The starting design is a 68-residue helical minibinder that rests its first, third and fourth helices and nearby loops against a D-Ala-D-Ala carboxypeptidase family metallohydrolase from Phascolarctobacterium.

Starting design: SVKERIAKNMKEELGEEFKKLVAKAKKIYPYGANAKDDADIVFDIMEVYAKEKGITQAEFFKKYGRKQ

Target, possibly one domain of the protein: MAKYFVQSEFNCRCGCGHTSKALLIDTLDVIRAELGCPIYITSGARCPAHNAAVGGVPDSYHICGLAADCVPDDGDLNRLANIMRQFAPTANILIYYSSGFVHFDLGCGLNGRTLIMD

Predicted complex (target, then binder):
């Protein structure tokens, strides 16, 4: 049971009710606890229609409920990304410095990468 | 909720500008027409606002994410 997040924070922004898997939410809950400040989930699950509407790739991990776009309250993207890697060794972590958020996913891959997307 | 807090903070700070942002967000994001209240689309509103002001999402939440 997540301490810091409620399920609805991960609902598709279109309002369809599509939401994220417990594995993602529980992992981010531990990350949030270590970070020590709020994490804003600006995009959790995406239904296929919403994913297409926002320009997401067809195989986005947002569709299967295993990805979230995250903004740390203190604005420290690097510290968030480091803590994410600490608690999710195989995650994909994409840092968007210009936009000011970090994409985090627990995709099917075993060798997720940390990438700078700006 | 976090979304309700942010929508309230934006409305209080921006006044009429907030109404214009709501209208823009509904045009850009096709699902916004189904929103029952501005908080439901607040992150769509945030994306429009941050782009127009040239600020990051982190900078946005620093200003509008605070609790009272």

The binder's Asp44 and Glu47 form salt bridges with target Arg13, while its Phe43 and Met46 lie against target Thr42. Binder Phe61 covers target Tyr40, Thr42 and Val71, and the start of helix 4 hydrogen-bonds to the target's backbone at Ser99 and Gly100.

All structures and binding outcomes here are computed, not measured. Each step alters the working design, the best so far.

## Step 1

What happens with D40F and E47K in helix 3 and Q57R in helix 4?

Result: The modelled interface deteriorates sharply, and no reliable pose emerges. Binder Glu47 pairs with target Arg13, so lysine there may be repelled, but the other replacements could share the blame.

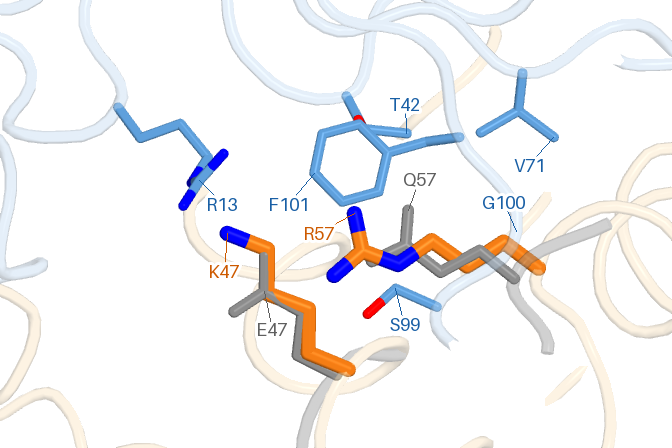
Q57R and E47K near target Arg13, Ser99 and Phe101, with old side chains gray, new ones orange and target residues blue. Only one of the repeated predictions is pictured each time, with dashes for its possible hydrogen bonds; some don't hold up in repeat predictions, and the text doesn't count them.

## Step 2

How does A58V, in helix 4, fare?

Result: Predicted binding is much stronger, and this becomes the working design. Alanine's backbone hydrogen bond to target Gly100 gives way to valine packing against target Gly75 and Gly100. Glycines leave backbone exposed, which a small branched side chain plausibly covers well. Elsewhere, binder Tyr29 reaches target Val54, while binder Tyr31 leaves target His50.

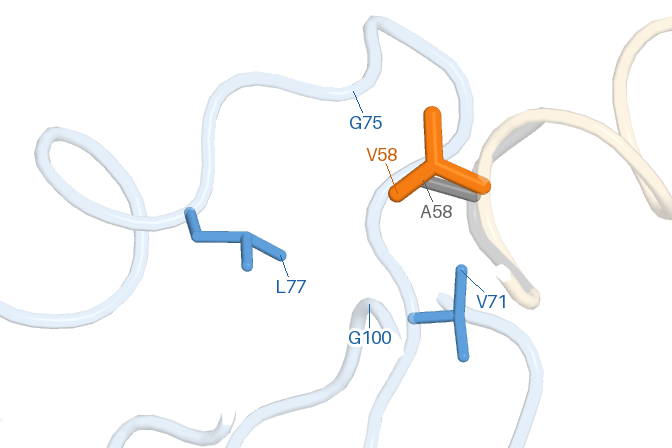
A58V beside target Gly75 and Gly100.

## Step 3

What follows from N34V in a loop, with F43I and E47R in helix 3?

Result: The modelled interaction gets much weaker. Valine loses asparagine's hydrogen bond to target Gly15. Where phenylalanine spans target Arg13, Ile41 and Thr42, isoleucine reaches only Thr42. The new arginine bonds to that threonine's backbone but gives up the Arg13 salt bridge. Any of these losses could matter.

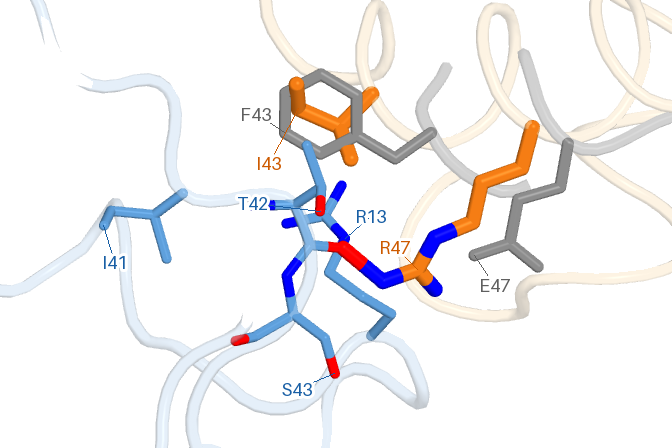
F43I and E47R with target Arg13, Ile41 and Thr42.

## Step 4

Does shortening a helix 3 acid through E47D make a difference?

Result: The replacement is predicted to be tolerated, with no clear gain, so Glu47 stays. Aspartate preserves the salt bridge to target Arg13, suggesting that charge counts for more than length here.

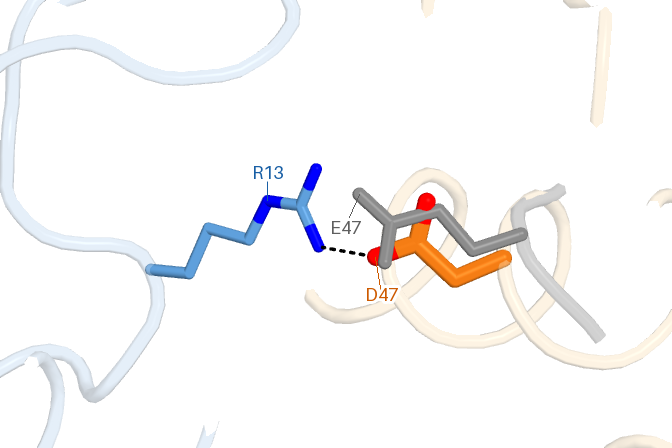
E47D next to target Arg13.

## Step 5

What about A33L in a loop, together with F43L and D44E in helix 3?

Result: Predicted binding is weaker. Binder Leu33 finds no lasting partner, and leucine at 43 misses target Ile41. Glutamate at 44 retains the salt bridge to target Arg13 but no longer packs against it. Binder Met46 also leaves target Thr42, so looser packing along helix 3 is a plausible cause.

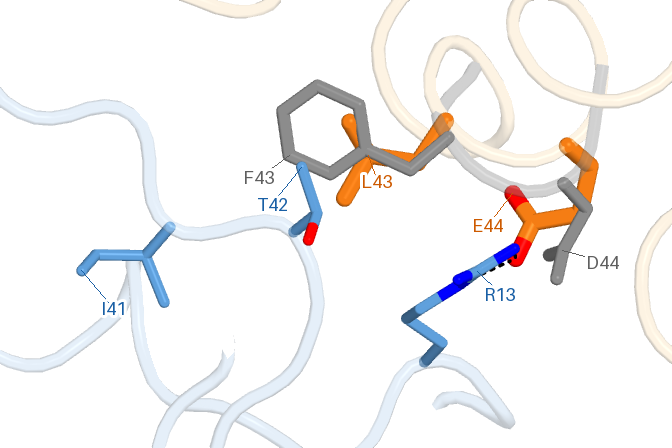
F43L and D44E facing target Arg13, Ile41 and Thr42.

## Step 6

Near the binder's C-terminus, what does R66T do?

Result: The modelled interface deteriorates. Arginine makes a salt bridge with target Asp73 and hydrogen-bonds to its backbone. Threonine instead has a backbone hydrogen bond to target Tyr40, which apparently does not repay the lost charge pair.

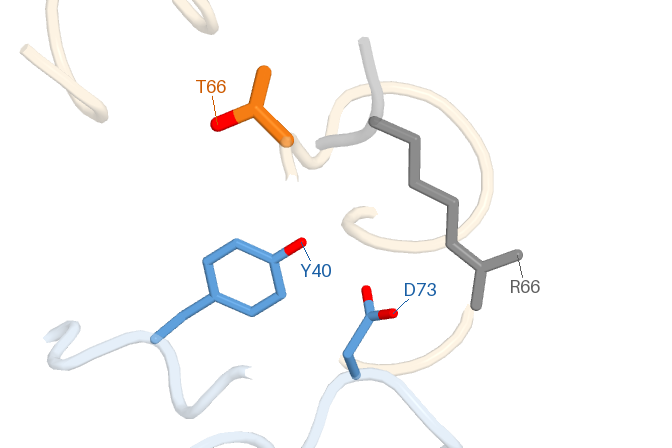
R66T with target Tyr40 and Asp73.

## Step 7

What comes of exchanging one ring for another with F43H?

Result: This is predicted to be severely damaging, and the binder cannot be placed with confidence. Histidine is smaller and more polar than phenylalanine, and probably covers the nonpolar parts of target Arg13, Ile41 and Thr42 poorly.

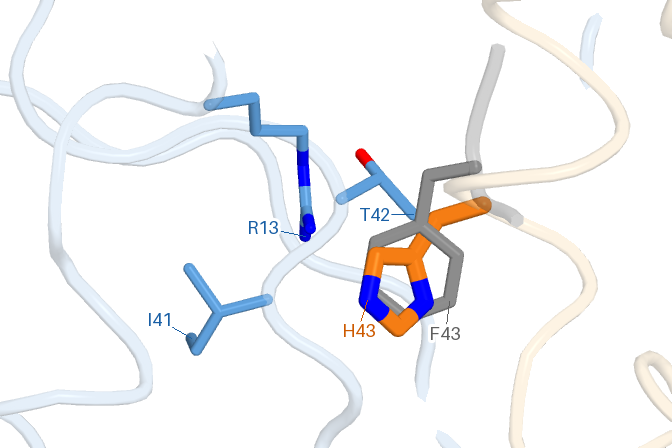
F43H near target Arg13, Ile41 and Thr42.

## Step 8

How does helix 4 respond to F61Y, which adds a hydroxyl?

Result: Predicted binding is far weaker, with no dependable pose. Phenylalanine sits against target Tyr40, Thr42 and Val71. The hydroxyl may crowd this patch or be buried without a partner, though neither can be checked without a pose.

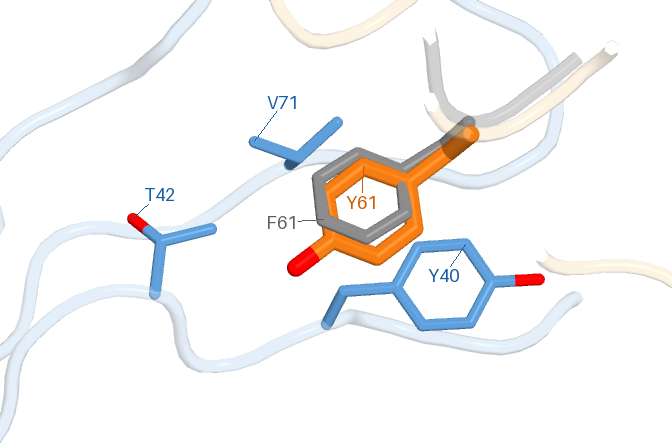
F61Y among target Tyr40, Thr42 and Val71.

## Step 9

What if E13S, F43Y and E59D change helices 1, 3 and 4 together?

Result: The modelled interaction gets weaker. Binder positions 13 and 59 have no stable target contact before or after. Tyrosine keeps target Arg13 and Thr42 but loses Ile41, and binder Asn34 drops its hydrogen bond to target Gly15. The cost cannot be assigned to one replacement.

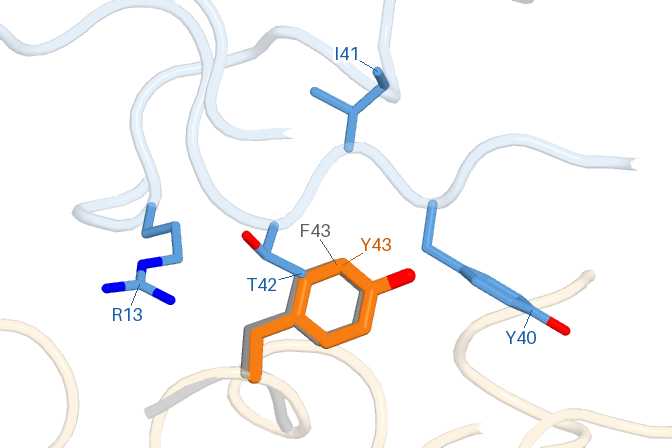
F43Y alongside target Arg13, Ile41 and Thr42.

## Step 10

Where do the loop replacements Y31M and R66M lead when joined by V58I?

Result: The modelled interface deteriorates greatly. Methionine at 31 still touches target Cys14, and isoleucine adds target Leu77 to valine's contacts, but methionine at 66 loses target Asp73. That loss echoes step 6, although extra bulk at 58 or the missing ring at 31 may contribute.

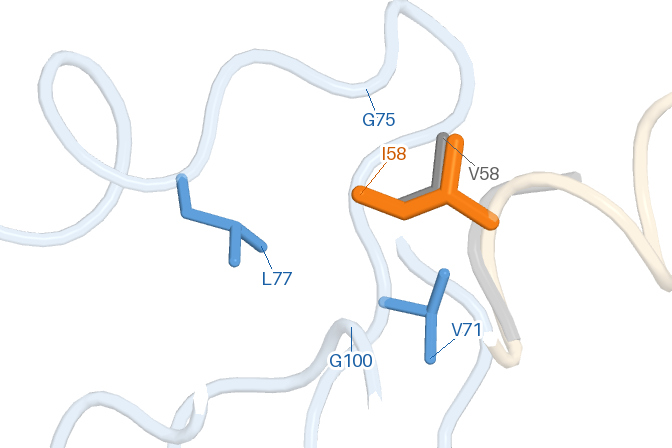
V58I near target Gly75, Leu77 and Gly100.

## Step 11

What is the effect of the loop replacement A33T?

Result: Predicted binding is essentially unchanged, and the working design stands. Neither alanine nor threonine engages the target consistently, which fits a position with some freedom.

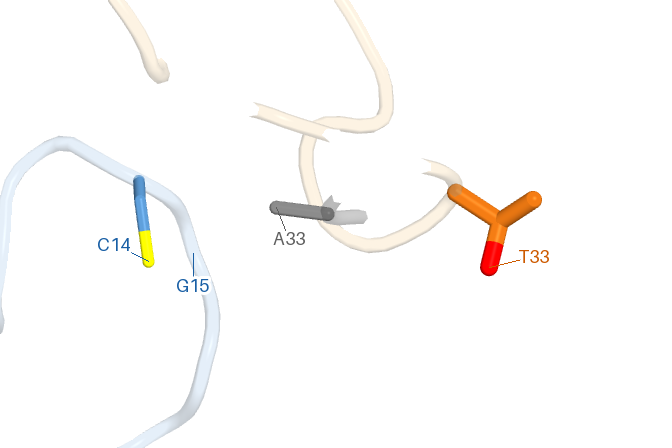
A33T with target Cys14 and Gly15.

## Step 12

How do I28E in helix 2, G32N in the following loop and V58A play out?

Result: Together they are predicted to be damaging. Binder positions 28 and 32 lack steady target contacts in either form. Alanine regains its backbone hydrogen bond to target Gly100 but loses target Gly75. Given step 2, removing valine is the likeliest cause.

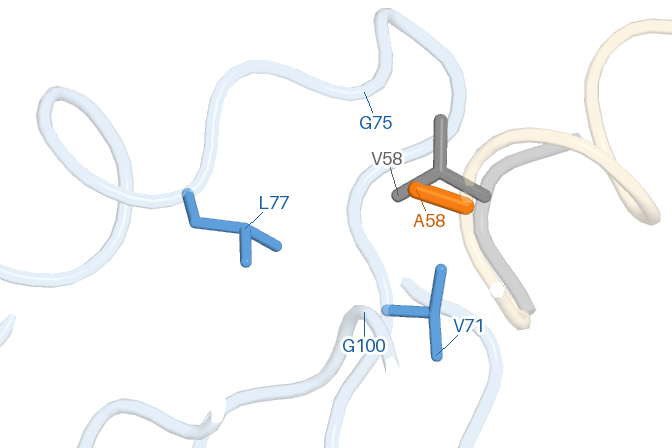
V58A beside target Gly75 and Gly100.

## Step 13

What happens when F43Y comes with the loop replacements A33S and T56S?

Result: The modelled interface improves, and all three enter the working design. Tyrosine now keeps phenylalanine's full reach across target Arg13, Ile41 and Thr42. Binder Ser33 remains unengaged, and serine at 56 only grazes target Ser98 to Gly100, where threonine packs on Ser99 and Gly100. Binder Ile6 regains target Tyr40, but binder Asn34 loses its bond to target Gly15. These contacts do not clearly explain the gain, and step 9 cautions against crediting tyrosine alone.

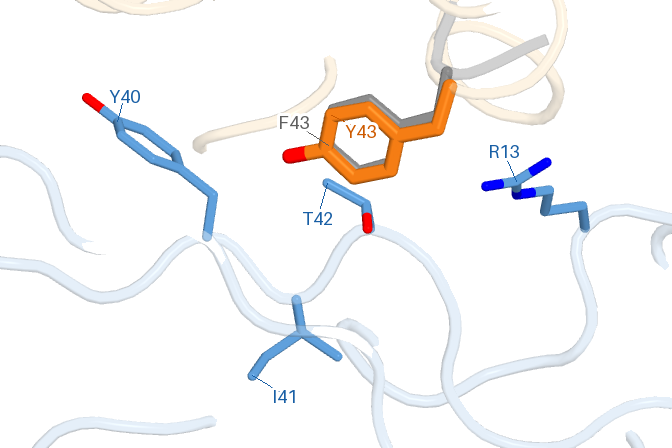
F43Y with target Arg13, Tyr40, Ile41 and Thr42.

## Step 14

In helix 1, does K3R change anything?

Result: The modelled interaction gets stronger, and Arg3 is carried forward. Lysine merely brushes target Ser8, Glu9 and Asn11, whereas arginine hydrogen-bonds to the Asn11 backbone. With charge unchanged, its longer reach and additional donors probably help. Meanwhile binder Asn34 gains target Cys14, and binder Ile6 leaves target Tyr40.

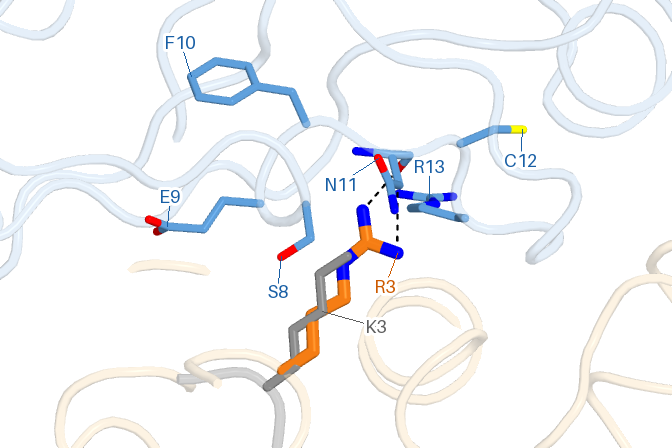
K3R near target Ser8, Glu9 and Asn11.

## Step 15

What does F61A do in helix 4?

Result: It is predicted to be highly damaging, leaving no trustworthy pose. A methyl group presumably cannot span target Tyr40, Thr42 and Val71 as the ring does. Taken with F61Y, this suggests a need for closely fitted nonpolar bulk.

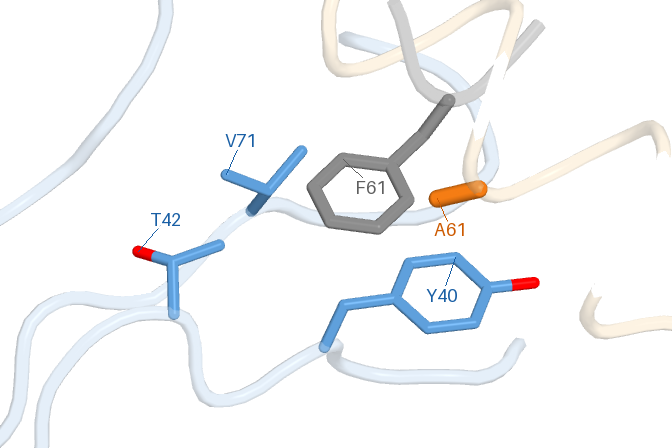
F61A facing target Tyr40, Thr42 and Val71.

## Step 16

What if D40N removes a charge from helix 3?

Result: The modelled interaction stays about the same, and Asp40 is retained. Both side chains only skim target Arg13 and Gly15, so this charge seems dispensable. Binder Tyr31 gains contacts with target Arg13 and His50, perhaps offsetting packing lost at target Tyr40 and Ala53.

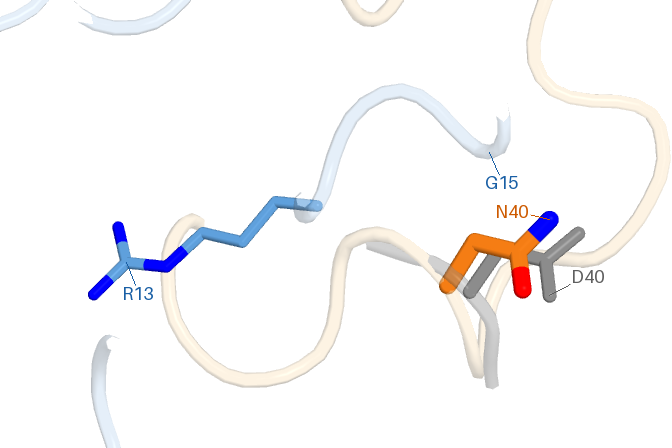
D40N near target Arg13 and Gly15.

## What the target wants

The best design carries K3R, A33S, F43Y, T56S and A58V. Its interface is confidently modelled, and its predicted binding is much stronger than at the start.

Final design: SVRERIAKNMKEELGEEFKKLVAKAKKIYPYGSNAKDDADIVYDIMEVYAKEKGISQVEFFKKYGRKQ

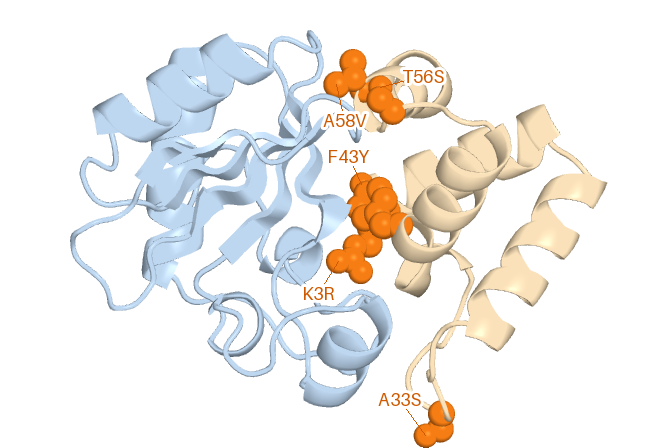
The final complex, with the target pale blue, the binder pale orange and side chains that differ from the start as orange spheres.

The predictions favor aromatic cover for the target strand from Tyr40 to Thr42: phenylalanine at binder position 61, and phenylalanine or tyrosine at 43. They also favor valine at 58 against the target's glycines, and acids at 44 and 47 around target Arg13, with either acid serving at 47. Arginine is preferred at binder position 3, where it reaches the target's backbone, and at 66, although its pairing with target Asp73 is not among the final design's steady contacts.

Binder positions 33 and 40 accept modest changes. The predictions argue against histidine at 43, tyrosine or alanine at 61, and threonine at 66. Aliphatic side chains at 43 and positive charge at 47 also look unfavorable, though that evidence comes only from combined replacements.